User: What is the target, and where does the binder sit on it?

Target sequence: MRSWEFFEQEPYPLRLDSLESLERWRDVVVRRVRERYDDRVGEGTAAGESVGRTDPERSSLPDVSLRTWYFCLMAGLSRMRERGELRPEADPAALATGIIAAVEGGYLLARAARSVRPMELAFDMALEHVRYFAEPLA

Starting binder, an 82-residue minibinder: MEKEEMERLFKETLREMMEFIRRVREENPENPERLERKVKKLMKMVIEAYADYSGLDPEVVEYMLDLVDEDDFAELEEFLRQ

Predicted complex (target, then binder):
């Protein structure tokens, strides 16, 4: 299925405007990927989720989801910087892009490996990038 | 300046989502409701995120959310022009 479908099932709003909220979001994503790909007790329906880019309506929904999360991350990271949780030189667009790339790449690799581990590694690396700008310069 | 750019991104994002729903309805008249519901949920997330970022009046936020729920995209687009 589509990588972002998991987020449609969560209660809204999920505010992504603090390190704590990004960590909670990471936990939600990791849990969903584990349930889908790492736990074989379920049927593992992801096996049929290959390239389906020829259906315009279905191929466009992942783009809509990515745009949504990009905006939410942009808004949250910008607010974190505005209130001093991130250093002024933090670039919310770069941080948001890195998180989105980690989620997409982690999902792809987790599906291929049938393991949540690639998602954990990718997401944690993206969050370390955010934490770098949350720490004072030495 | 950053606030103006965030407002522009907000409006652009919502307009693209409304355009996507319009295309879904035109191209899949037999079963558009599931996809529409998914996109409307995402639109509401964008509105909520912008509200938190910008500090919009809760009544303005509720108005926009109601317009999404009621499918009043013509009115929502007009509101966004303000």
């Amino acid at each position: 299925m589509r990588s972002w479908e998991f987020f449609e099932q969560e209660p809204y709003p999920l505010r992504l405007d603090s390190l704590e909220s990004l960590e909670r979001w990471r936990d939600v994503v990791v849990r969903r990927v584990r349930e889908r790909y790492d736990d074989r007790v379920g049927e593992g329906t992801a096996a049929g989720e290959s390239v389906g880019r020829t259906d315009p309506e279905r191929s466009s929904l992942p783009d809509v989801s990515l745009r949504t999360w990009y905006f939410c991350l942009m808004a949250g990271l910008s607010r974190m910087r505005e209130r001093g949780e991130l250093r002024p030189e933090a670039d919310p667009a770069a941080l948001a892009t890195g998180i989105i790339a980690a989620v997409e790449g982690g999902y792809l690799l987790a599906r291929a490996a049938r393991s949540v581990r690639p998602m954990e590694l990718a997401f944690d690396m993206a969050l370390e990038h955010v934490r770098y700008f949350a720490e004072p310069l030495a | 300046m950053e606030k103006e750019e965030m407002e522009r991104l907000f409006k652009e994002t919502l307009r693209e989502m409304m355009e996507f729903i319009r295309r879904v309805r035109e191209e899949n008249p037999e079963n558009p409701e599931r996809l529409e519901r998914k996109v409307k949920k995402l639109m509401k997330m964008v509105i909520e995120a912008y509200a938190d970022y910008s500090g919009l009046d809760p009544e303005v936020v509720e108005y926009m959310l109601d317009l999404v729920d009621e499918d009043d995209f013509a009115e929502l687009e007009e509101f966004l022009r303000q």

Model: The target is a TetR family transcriptional regulator C-terminal domain-containing protein from Pseudonocardia. The site centres on a helix bearing V64, R67, T68 and F71, with loops and charged residues around it. All structures and binding outcomes here are computed predictions, not measurements. Each candidate is compared with the parent, the best design so far.

User: What does E16T/R23T/Y50I do to the binder?

Model: The modelled interaction gets far weaker, so the parent stays. In the parent, E16 forms a salt bridge with target R67, Y50 rests against target F71, and R23 has no lasting contact. The candidate cannot be placed reliably on the target. Losing the charge pair and aromatic packing may matter, but no single substitution can be blamed.

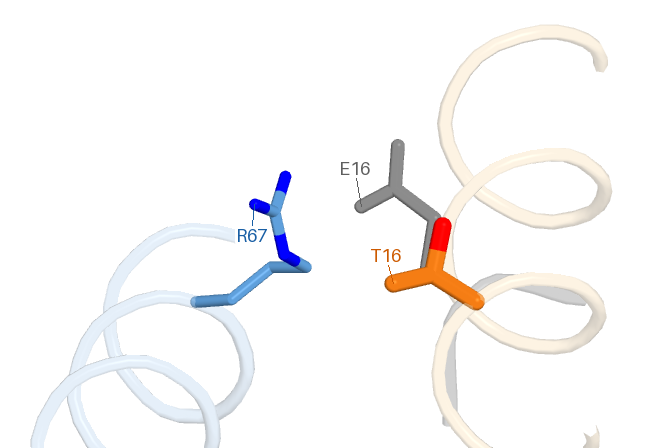
E16T beside target R67, with the candidate overlaid on the parent's pose, the old side chain gray, the new one orange and the target blue. Each close-up shows one of several predicted models, with close polar atoms joined by dashes; the description keeps to bonds found in a majority of the models.

User: And L9M?

Model: It makes the modelled interaction much weaker and is dropped. Leucine touches target F71, while the longer methionine also reaches Y70 and M74. Meanwhile, binder M45 loses target T68 and W69, and binder Y53 loses target A75. The extra reach may come at the cost of seating the binder's second helix.

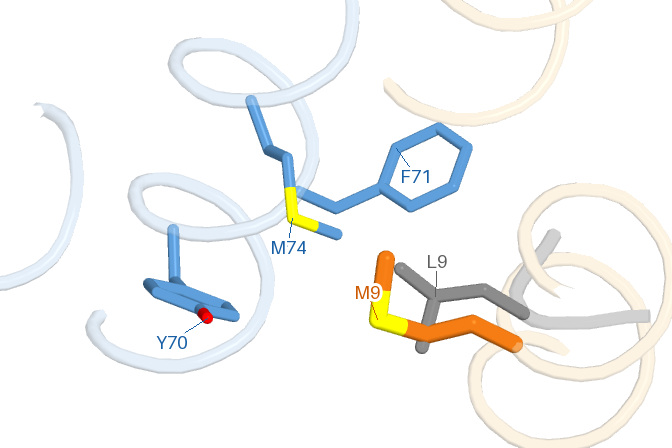
L9M with target Y70, F71 and M74.

User: How does M17H fare?

Model: The modelled interaction gets stronger, and this candidate becomes the parent. Histidine, on the first helix, keeps methionine's packing against target V64 and T68 and adds a hydrogen bond to T68. Threonine carries both a methyl and a hydroxyl, so a compact ring that packs and hydrogen-bonds plausibly suits it.

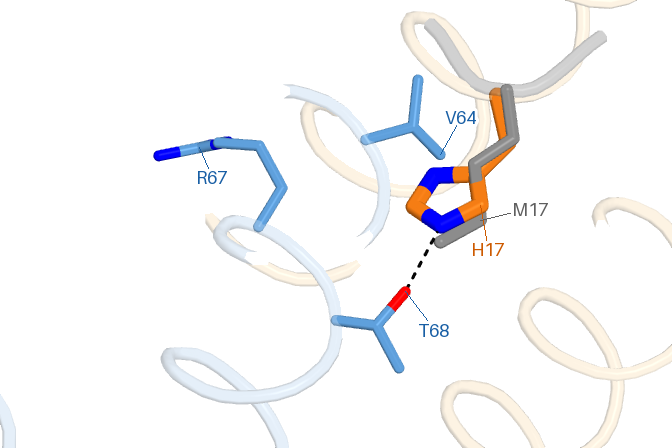
M17H with target V64, R67 and T68.

User: What about V46A?

Model: A weaker modelled interaction follows, so valine stays. From the second helix it touches target T68 and F71, whereas alanine reaches only F71. Binder A49 also loses target F71, suggesting that the smaller side chain leaves this patch underfilled.

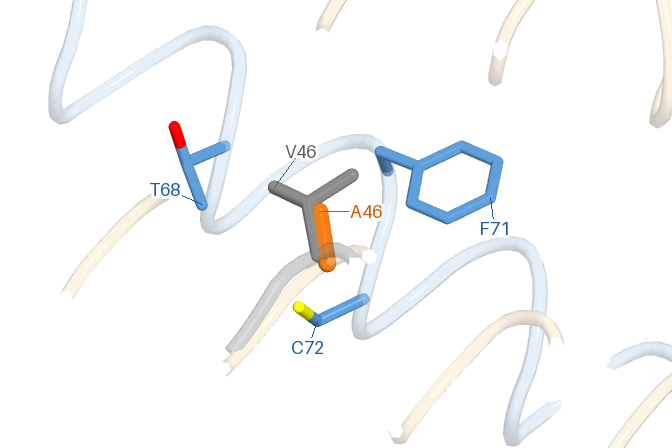
V46A with target T68, F71 and C72.

User: What happens with L35Q/L42K/E48N?

Model: Together they strengthen the modelled interaction, and all are carried forward. On the second helix, L35 lies against target E57 and L61, while Q35 only grazes target E5. L42 touches target F7 and T68; K42 keeps T68, adds S65 and forms a salt bridge with target E8. N48 loses glutamate's faint contact with target L14. Elsewhere, binder K38 pairs with target E5, and binder Y53 hydrogen-bonds to target E82. Better charge matching is a likely contributor, though no substitution is tested alone.

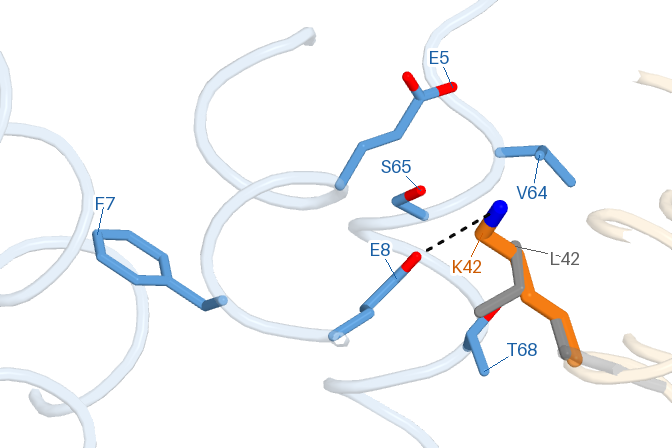
L42K with target E5, F7, E8, V64, S65 and T68.

User: And E27N?

Model: The modelled interaction is about the same, and the parent is kept. Glutamate hydrogen-bonds to target S60 and leans on L61, while asparagine merely brushes L61. Those contacts seem to contribute little.

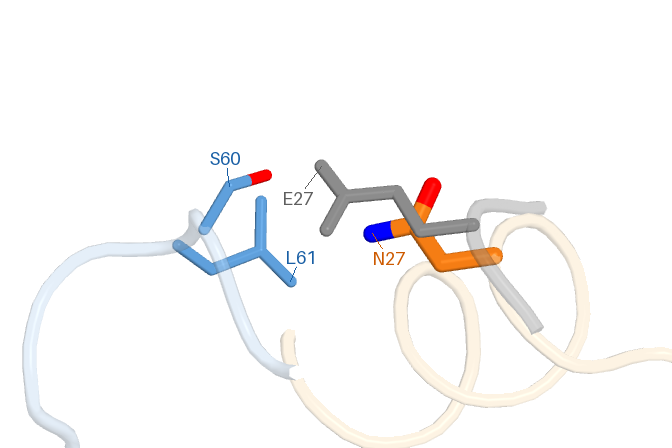
E27N with target S60 and L61.

User: What does Y53K do?

Model: It weakens the modelled interaction, so tyrosine remains. Its ring lies across target A75, S78, R79 and E82, with a hydrogen bond to E82. Lysine retains S78 and R79 and makes a salt bridge with E82, but loses A75. The charge pair apparently cannot replace the broad aromatic surface.

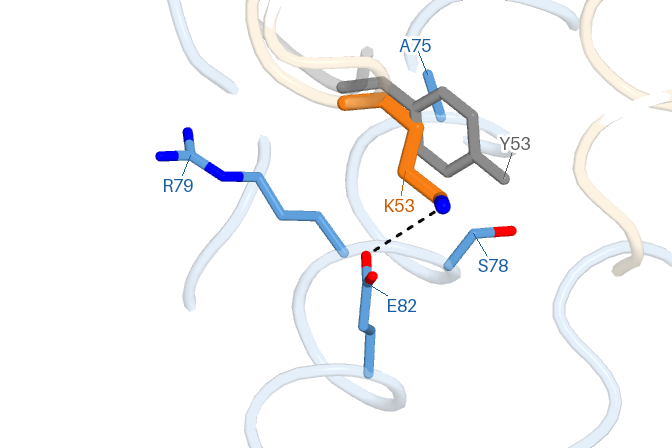
Y53K with target A75, S78, R79 and E82.

User: How about D52A?

Model: Little changes in the modelled interaction, and the parent stands. Aspartate's salt bridge with target R15 disappears, while a backbone hydrogen bond to target R79 appears and binder T13 settles against target F71. Either the bridge is dispensable or these gains offset it.

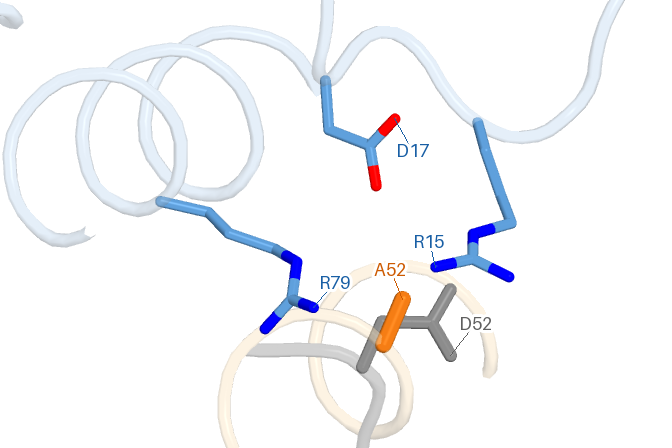
D52A with target R15, D17 and R79.

User: And T13I?

Model: The modelled interaction gets weaker, so threonine stays. It only skims target R67 and F71, and isoleucine presses against both. However, binder L9, E16 and F20 lose their packing with target M74, R67 and V64, respectively. The added bulk may prop the first helix away from the surface.

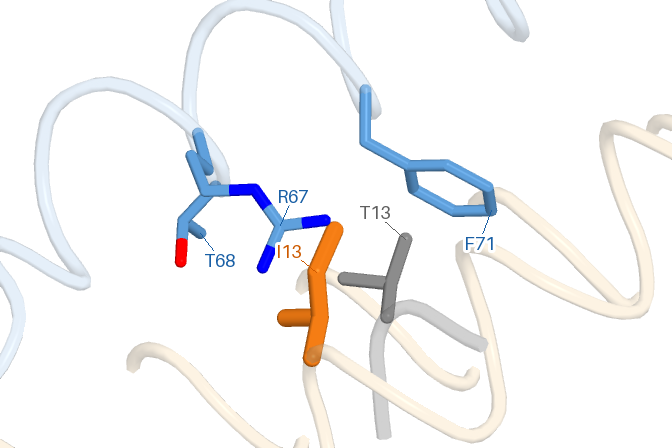
T13I with target R67, T68 and F71.

User: What comes of R81A?

Model: The modelled interaction holds roughly steady, leaving the parent in place. Neither side chain keeps in touch with the target from this spot on the fourth helix. A new contact between binder M45 and target Y12 brings no evident benefit.

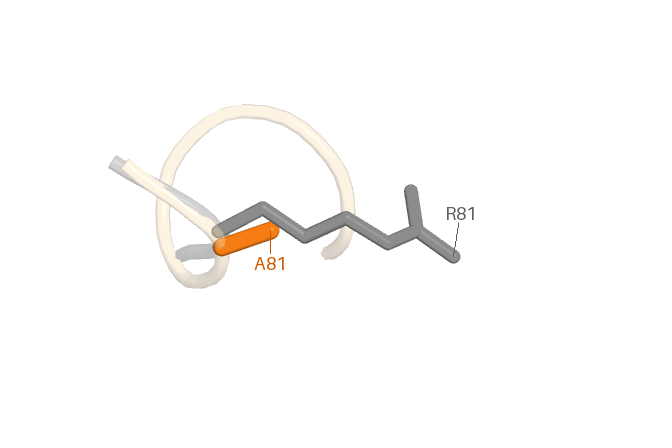
R81A, with no target residue near enough to draw.

User: What about K41G?

Model: There is no clear shift in the modelled interaction, and lysine is retained. It makes only glancing contact with target E8, so little appears to be lost when glycine makes none.

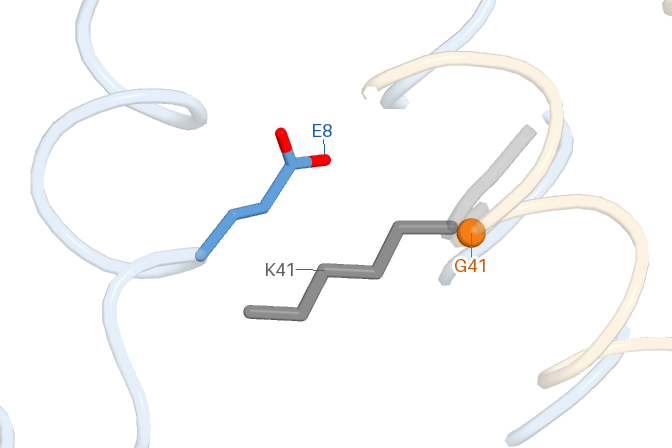
K41G with target E8.

User: And K38R?

Model: The modelled interaction stays level, so the substitution is not adopted. Both side chains form a salt bridge with target E5, suggesting that either positive group serves.

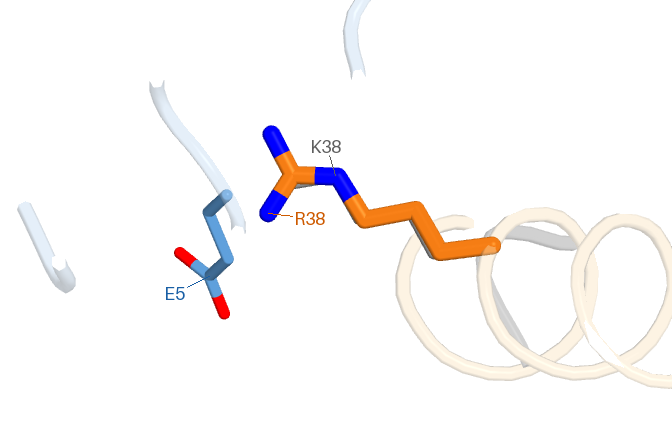
K38R with target E5.

User: How does M45L compare?

Model: Its modelled interaction is similar, and the parent remains. Methionine, on the second helix, nestles against target T68, W69 and C72. Leucine exchanges C72 for target Y12, apparently an even trade of nonpolar packing.

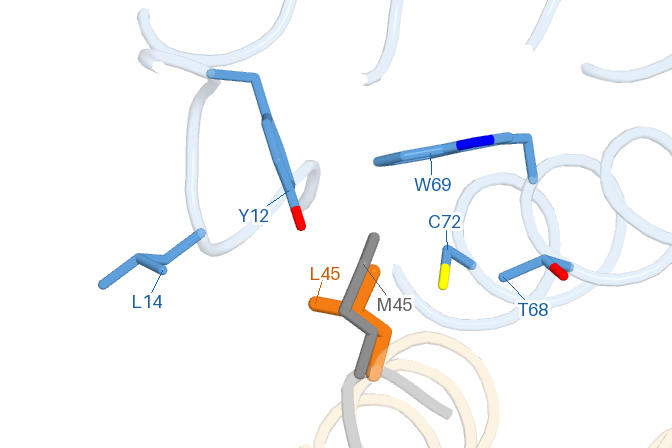
M45L with target Y12, L14, T68, W69 and C72.

User: And M45V at the same position?

Model: Again the modelled interaction hardly moves, and methionine stays. Valine keeps only target T68, while binder K41 gains a salt bridge with target E10. That may compensate, or reaching target W69 and C72 may simply matter little.

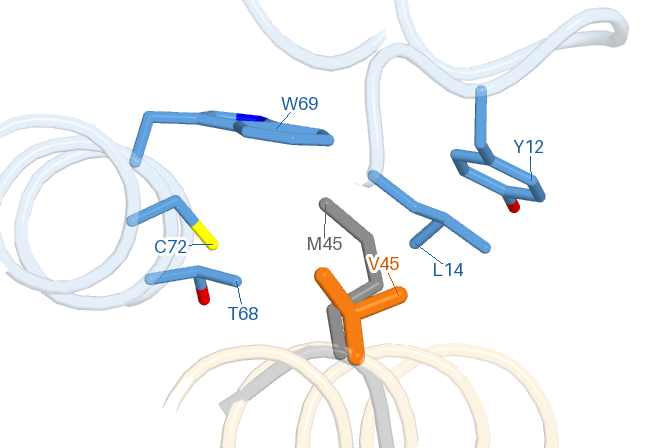
M45V with target Y12, L14, T68, W69 and C72.

User: What does M1S do?

Model: The modelled interaction grows stronger, making this the new parent. Methionine at the binder's N-terminus touches target M74, whereas serine has no stable partner. Binder T13 gains packing with target R67, binder K42 a hydrogen bond to target S65, and binder M45 contact with target Y12, while binder Y53 loses target E82. Similar gains appear in candidates that do not improve, so the contacts do not clearly explain this result.

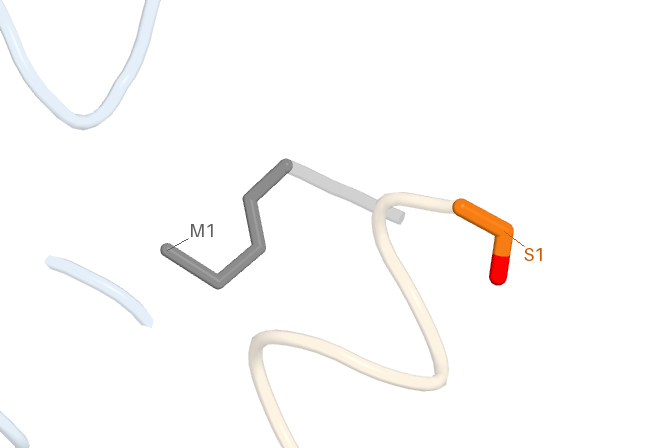
M1S, with the old binder overlaid on the new pose and no target residue near enough to draw.

User: How about H17W?

Model: The modelled interaction becomes far weaker, and histidine is kept. It fits against target V64 and T68, hydrogen-bonding to T68 and the V64 backbone. Tryptophan still bonds to T68, but loses the backbone bond and spreads onto target L61 and S65. Binder F20 loses target P62 and V64, and binder R23 loses target L61, so the larger ring probably displaces its neighbours.

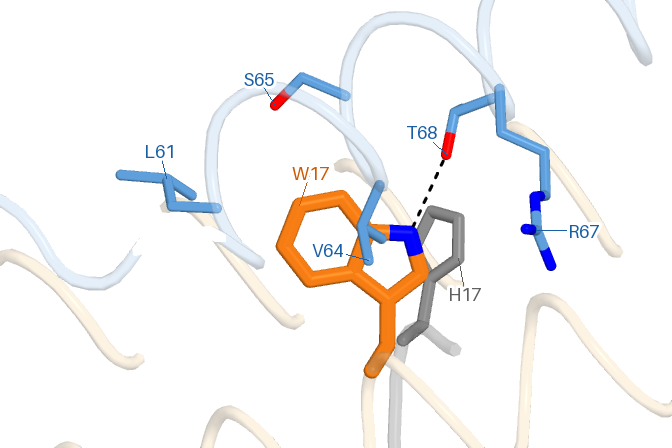
H17W with target L61, V64, S65, R67 and T68.

User: And F20Y?

Model: This leaves the modelled interaction essentially unchanged, and phenylalanine stays. Both rings cover target L61, P62 and V64, so the hydroxyl seems to add little. A new salt bridge between binder K42 and target E5 makes no apparent difference.

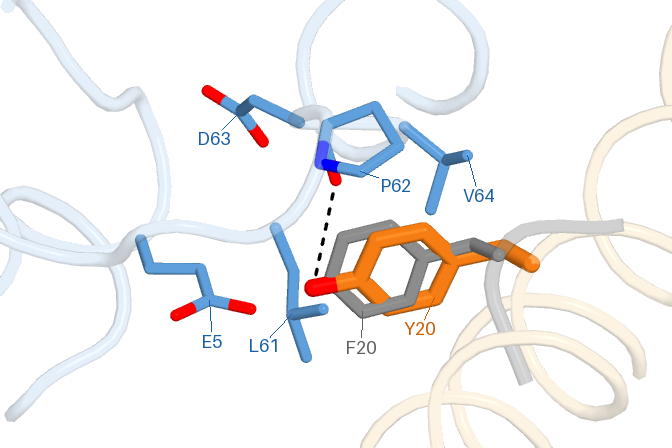
F20Y with target E5, L61, P62, D63 and V64.

User: Which design is best overall?

Model: It is the one carrying M1S/M17H/L35Q/L42K/E48N. Its modelled interaction is far stronger than the starting binder's, and its interface is predicted with confidence.

Final sequence: SEKEEMERLFKETLREHMEFIRRVREENPENPERQERKVKKKMKMVINAYADYSGLDPEVVEYMLDLVDEDDFAELEEFLRQ

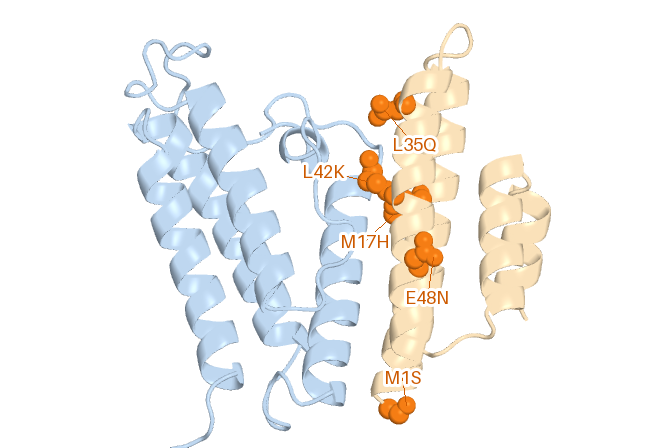
The final complex, with the target pale blue, the binder pale orange and side chains that differ from the start as orange spheres.

User: What does this target want from a binder?

Model: The predictions favor two helices that surround target F71 with nonpolar and aromatic side chains, here binder M6, L9, F10, V46, A49 and Y50. They favor a compact hydrogen-bonding ring at binder position 17, against target V64 and T68, and tyrosine over lysine at 53. Positive side chains at binder 38 and 42 complement target E5 and E8, and binder E16 complements target R67, although the individual worth of these pairs is not isolated. Serine is preferred to methionine at the binder's N-terminus, for unclear reasons.

Binder position 20 accepts phenylalanine or tyrosine, 45 accepts methionine, leucine or valine, and 27, 41, 52 and 81 tolerate the substitutions tried. The predictions disfavor shrinking binder V46, the combination E16T/R23T/Y50I, and the longer or bulkier side chains tried at 9, 13 and 17, which gain local contacts while packing is lost elsewhere.